The site on Immunity protein 26 posed a mixed chemical problem. It was mostly loop, with acidic and basic side chains interspersed among hydrophobic ones, so a binder had to cover the nonpolar surface while compensating polar groups for the water they lost.

Target: MHTTNYYNTFIEVSEDCPVFESEIPQQKGDNKSVALLQFEMISHNPYKYTSDEVLFNIYVLRNNLSPNQKEKEKFFSKGQACLRASPLGKRYGWGIHFDENGRMALYNLDSPEYQKLKGDISLTHLKAMRNKRR

Starting minibinder, 91 residues: NEEEQKKLVKKQVKELAKIAQKLVEAYRKNPDKDSKEYQKLFKKLVKQYLKIKQNADYKIMKKILAMLKRIFNNGSDLDERIIKVLKQKAQ

Every structure and binding outcome here was computed, and nothing was measured. Target residues are labelled as such; all others belong to the binder. The parent is the best design at each point.

At the start, helix 1 reached target D16, P18, F20, E21, E23 and R134. Helix 3 lay along the target loop from V13 to F20 and also met target D110.

## Design 1

With V13Y+Q21H+R70K+N74M, the binder was expected to bind far less tightly. In helix 1 of the parent, V13 rested on target F20 and Q21 hydrogen-bonded to the backbone of target D16. R70, in helix 3, bonded to the backbone of target S14, E15, C17 and V19, and loop residue N74 bonded to target E15. The variant could not be placed reliably, so no single edit could be blamed.

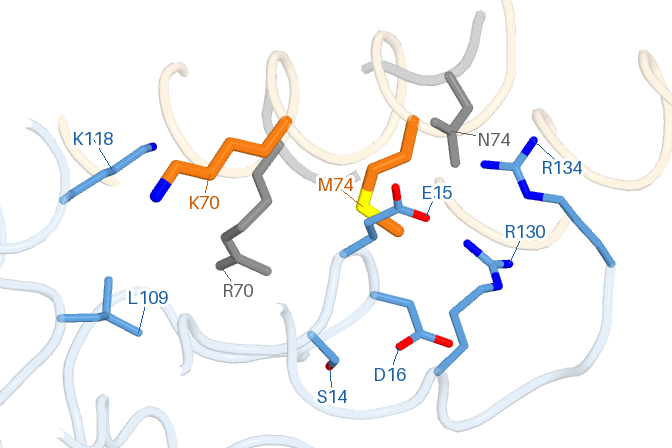
R70K+N74M laid onto the parent's pose near target S14, E15, D16 and R134, with old side chains gray, new ones orange and target residues blue. Dashes in these pictures mark polar contacts in a single prediction; a bond that most other predictions lack is treated as absent in the text.

## Design 2

With K10P+A17M+I71M+N74D, predicted binding came out much weaker than for the parent. K10 had formed a salt bridge with target E21, A17 had sat against target P18, and I71 had only grazed the loop. No dependable pose emerged. Proline may have disrupted helix 1, methionine may have crowded target P18, and D74 may have repelled target E15.

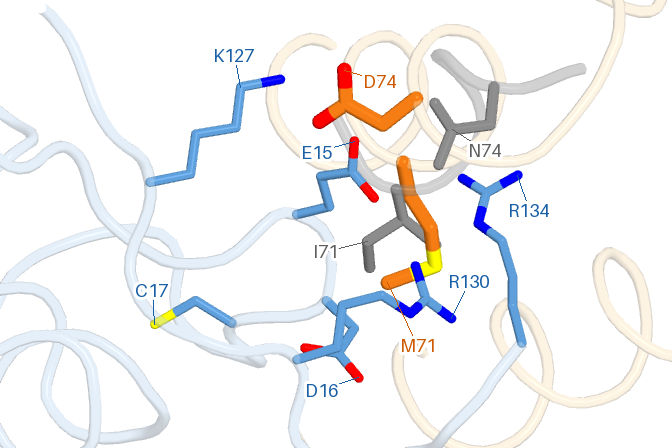
N74D+I71M laid onto the parent's pose near target E15, D16, C17 and R134.

## Design 3

Under A17L+Q21H, modelled binding suffered badly. These helix 1 positions had touched target P18 and D16, respectively, and the variant found no convincing placement. Leucine plausibly overfilled a space suited to alanine, although losing the glutamine's hydrogen bond could also have mattered.

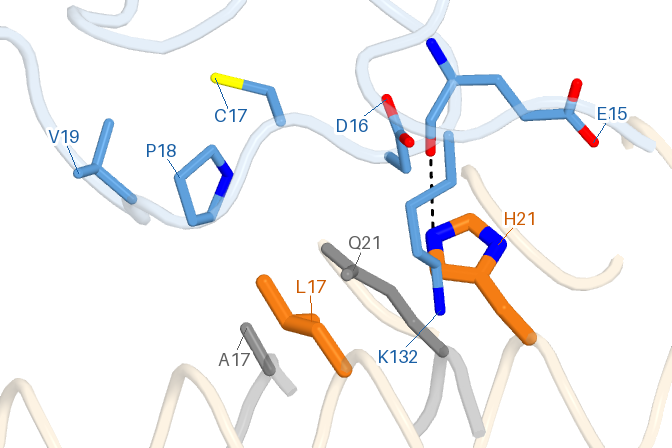
Q21H+A17L beside target D16, C17, P18 and K132.

## Design 4

The K6H+R70I variant's predicted binding fell far short of the parent's. K6, in helix 1, had paired with target E21, a role that mostly neutral histidine fills poorly. The new pose was uncertain, but an isoleucine side chain cannot donate the hydrogen bonds that R70 had made to the target backbone.

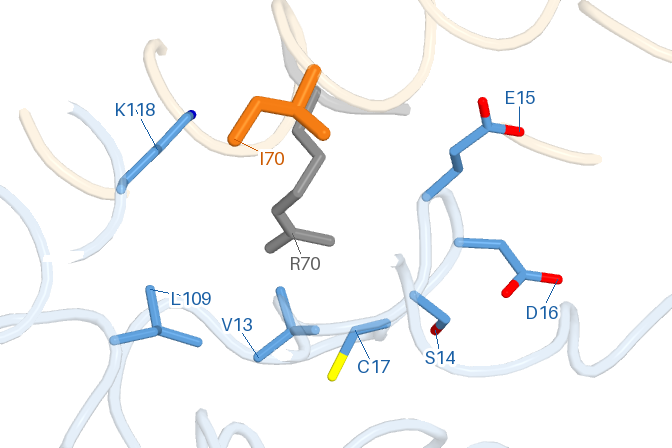
R70I laid onto the parent's pose near target V13, S14, E15 and C17.

## Design 5

Introducing F42L+I64V raised the binder's predicted affinity, and this design became the parent. In helix 3, the shorter V64 kept isoleucine's contact with target F20. Position 42, in helix 2, had no lasting target contact either way. K63 gained a salt bridge to target E21 while K10 lost its own. The helices may have settled differently, but neither edit was tested alone.

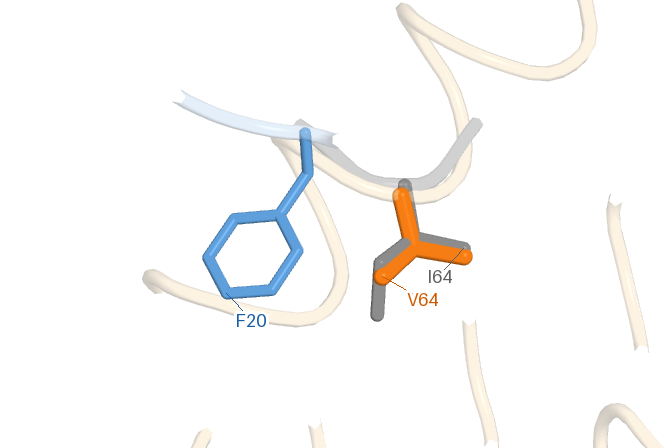
I64V beside target F20.

## Design 6

For K14V+R70I, the computed call was greatly weakened binding relative to the parent. K14, in helix 1, had lain against target P18 and paired with target E23. The variant had no trustworthy pose, probably because the edits removed both that positive charge and the hydrogen-bond donors of R70.

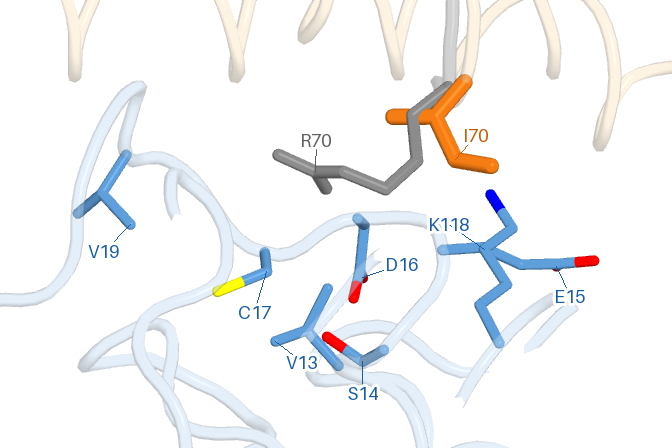
R70I laid onto the parent's pose near target S14, E15, C17 and V19.

## Design 7

With V13D+E25T, the binder was expected to hold the target far less tightly. V13 had touched target F20, whereas E25, further along helix 1, had only brushed target R134. The complex could not be modelled with confidence. A carboxylate beside an aromatic ring on an acidic loop seemed the likelier liability.

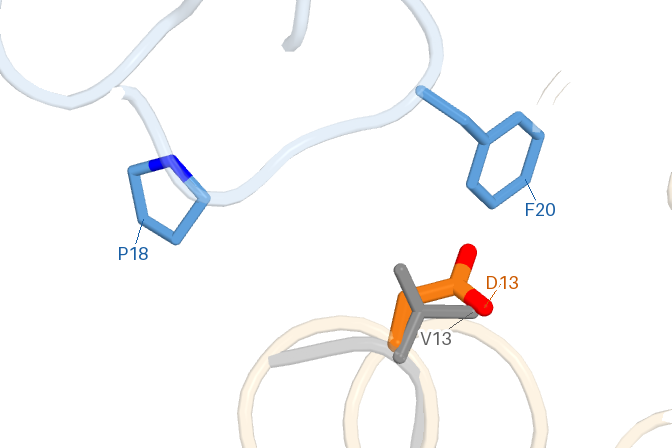
V13D laid onto the parent's pose near target P18 and F20.

## Design 8

With K6R+K43D, computed binding came out stronger than for the parent, and both edits were kept. K6 had no persistent contact in this parent, but R6 formed a salt bridge with target E21, and K10 regained its own. Position 43, in helix 2, made no stable target contact before or after. Arginine's longer reach offered one explanation, though the charge reversal at 43 may have contributed.

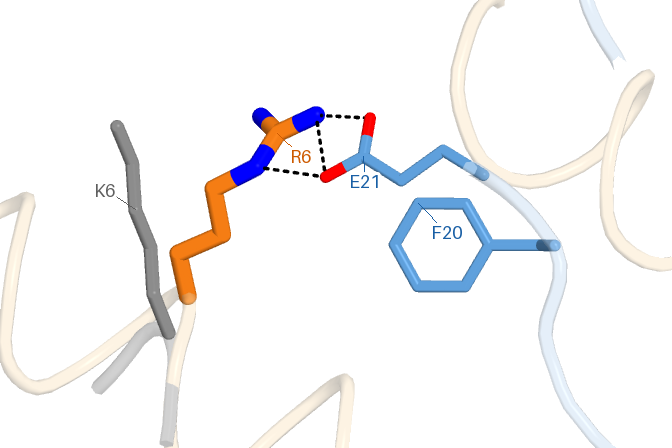
K6R near target F20 and E21.

## Design 9

Under K14R+F72L, modelled binding improved, giving a new parent. R14 kept the salt bridge to target E23, lay against target P18 and added a hydrogen bond to the backbone of target R91, despite approaching that residue's positive charge. E25 also paired with target R130. Position 72, in helix 3, had no regular target contact either way, so the arginine was the more evident, though unproven, source of the gain.

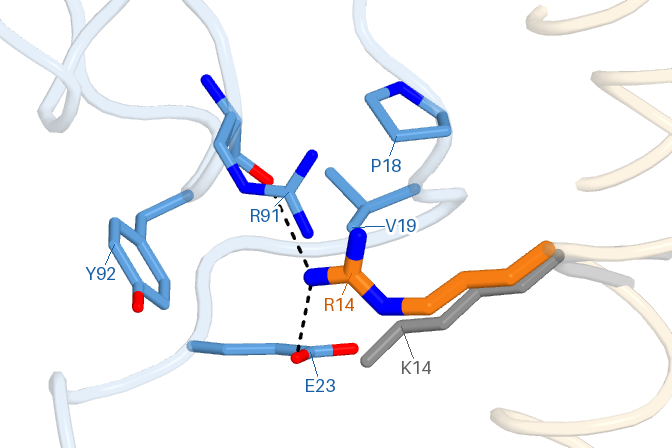
K14R among target P18, V19, E23, R91 and Y92.

## Design 10

The V13G+R28E+E80K+I82V variant outperformed the parent in predicted binding and replaced it. In helix 1, R28E turned a like-charge encounter with target R134 into a salt bridge. G13 gave up most of valine's contact with target F20, while M67 shifted from target P18 to F20 and R14 reached target V19. E25 lost its pairing with target R130, and the helix 4 positions, 80 and 82, made no sustained contact. Relieved repulsion or repacking around the smaller residue could each have helped.

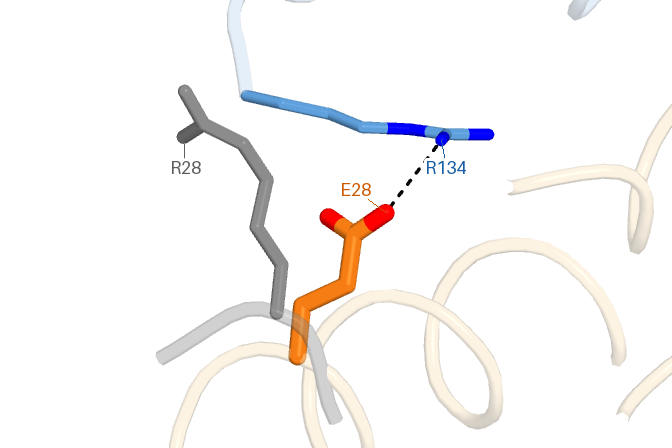
R28E beside target R134.

## Design 11

Introducing M67F+N73F sharply lowered predicted affinity. In helix 3, F67 kept methionine's contacts with target V19 and F20 and added target P18. Loop position 73 only skimmed target R134 before and after. These contacts did not explain the loss.

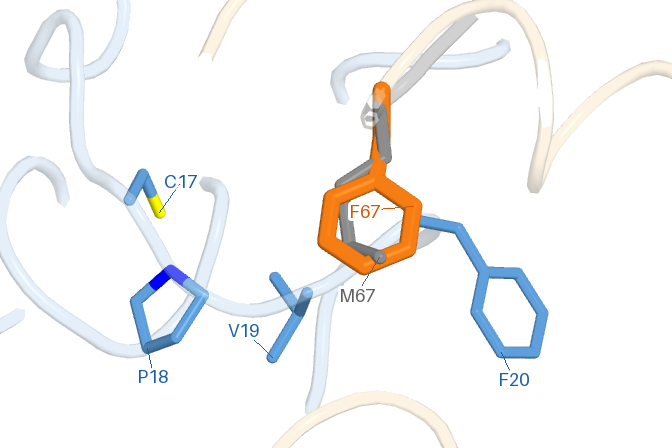
M67F beside target C17, P18, V19 and F20.

## Design 12

For M67A+R70K, the prediction was much weaker binding than the parent's. No reliable pose was found. Alanine presumably covered less of target V19 and F20, and lysine, although still positive, lacked the broad guanidinium group with which R70 had engaged the target backbone.

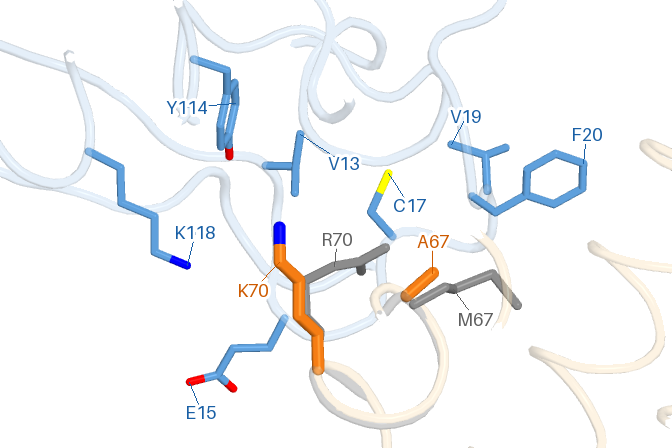
R70K+M67A laid onto the parent's pose near target E15, C17, V19 and F20.

## Design 13

With E25K+R70K, the binder was expected to bind much less tightly. K70 made only glancing contact with target V13 and E15, and arginine's backbone hydrogen bonds were gone. K25 lost the salt bridge that E25 made with target K132 in this parent, and E28 stopped packing against target R134. Charge alone appeared insufficient at 70, although the reversal at 25 could have shared the blame.

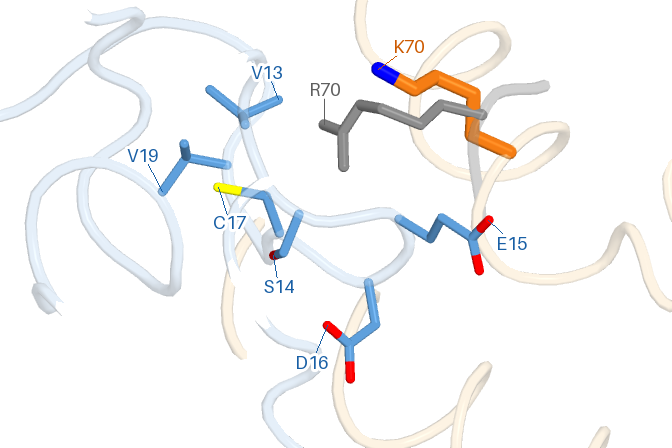
R70K near target V13, S14, E15, C17 and V19.

## Design 14

With E28K+I60V, predicted binding came out about equal to the parent's, and the parent was retained. V60, in helix 3, still touched target F20, while K28 lost the salt bridge to target R134. That bridge therefore seemed dispensable, unless the valine offset its loss.

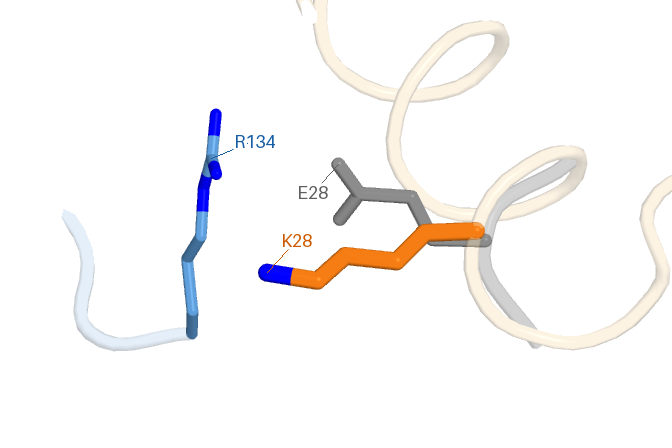
E28K beside target R134.

## Design 15

Under A17Y+Q21R, computed binding suffered heavily. Y17 still met target P18 and added a hydrogen bond to the backbone of target D16. Position 21 went from grazing target D16 to lying against target K132, and K10 picked up target F20. However, R14 lost its contacts with target V19 and the R91 backbone, and E28 its packing with target R134. The larger side chains may have displaced helix 1.

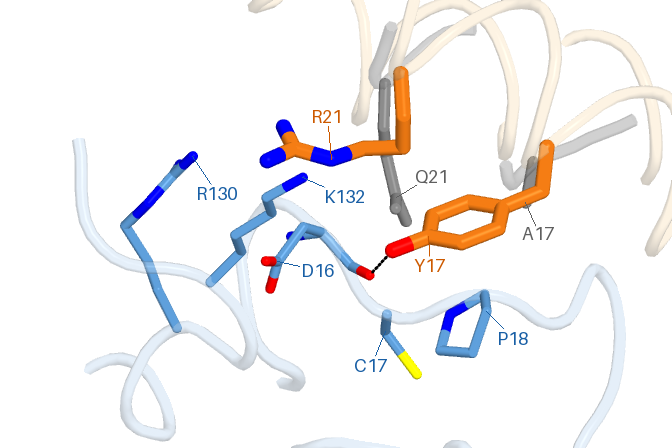
A17Y+Q21R near target D16, P18 and K132.

## Design 16

The R6V+A17M+R70K+N73I variant's predicted binding fell far below the parent's. Its placement was unresolved. The edits removed the charge that had paired with target E21, enlarged the residue facing target P18 and replaced the arginine holding the target backbone, any of which could have hurt. N73 had scarcely reached target R134.

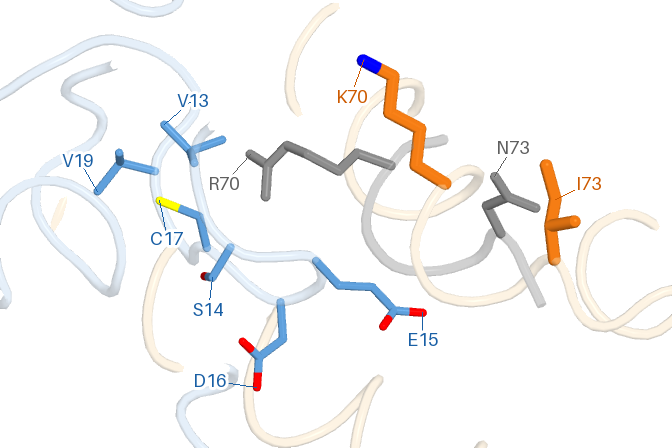
R70K+N73I near target S14, E15, C17 and V19.

## What the predictions favored

Design 10 was the best overall, with a confidently modelled interface and far better predicted binding than the start. It carried K6R+V13G+K14R+R28E+F42L+K43D+I64V+F72L+E80K+I82V.

Final sequence: NEEEQRKLVKKQGRELAKIAQKLVEAYEKNPDKDSKEYQKLLDKLVKQYLKIKQNADYKIMKKVLAMLKRILNNGSDLDKRVIKVLKQKAQ

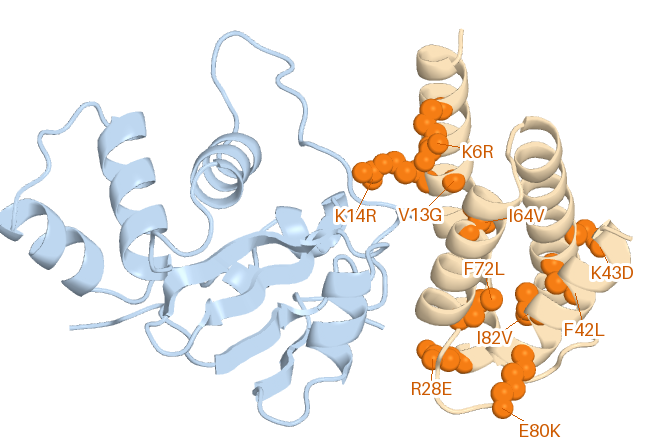
The final complex, with the target pale blue, the binder pale orange and side chains that differ from the start as orange spheres.

The predictions most consistently favored arginine at 70, hydrogen-bonded to the backbone of target S14, E15, C17 and V19. Around target F20 they favored nonpolar side chains of moderate size, supplied by V9, I60, V64 and M67, with a small A17 against target P18. Positive side chains suited the acidic residues: R6 and K10 for target E21, R14 for target E23, and K63 for target E21 and D110. E25 and E28 complemented target K132 and R134, though the charge at 28 appeared negotiable.

Edits always came in groups, so the warnings are inferences. The predictions disfavored designs with lysine or isoleucine at 70, a bulky residue at 17, tyrosine or aspartate at 13, phenylalanine or alanine at 67, or proline within helix 1.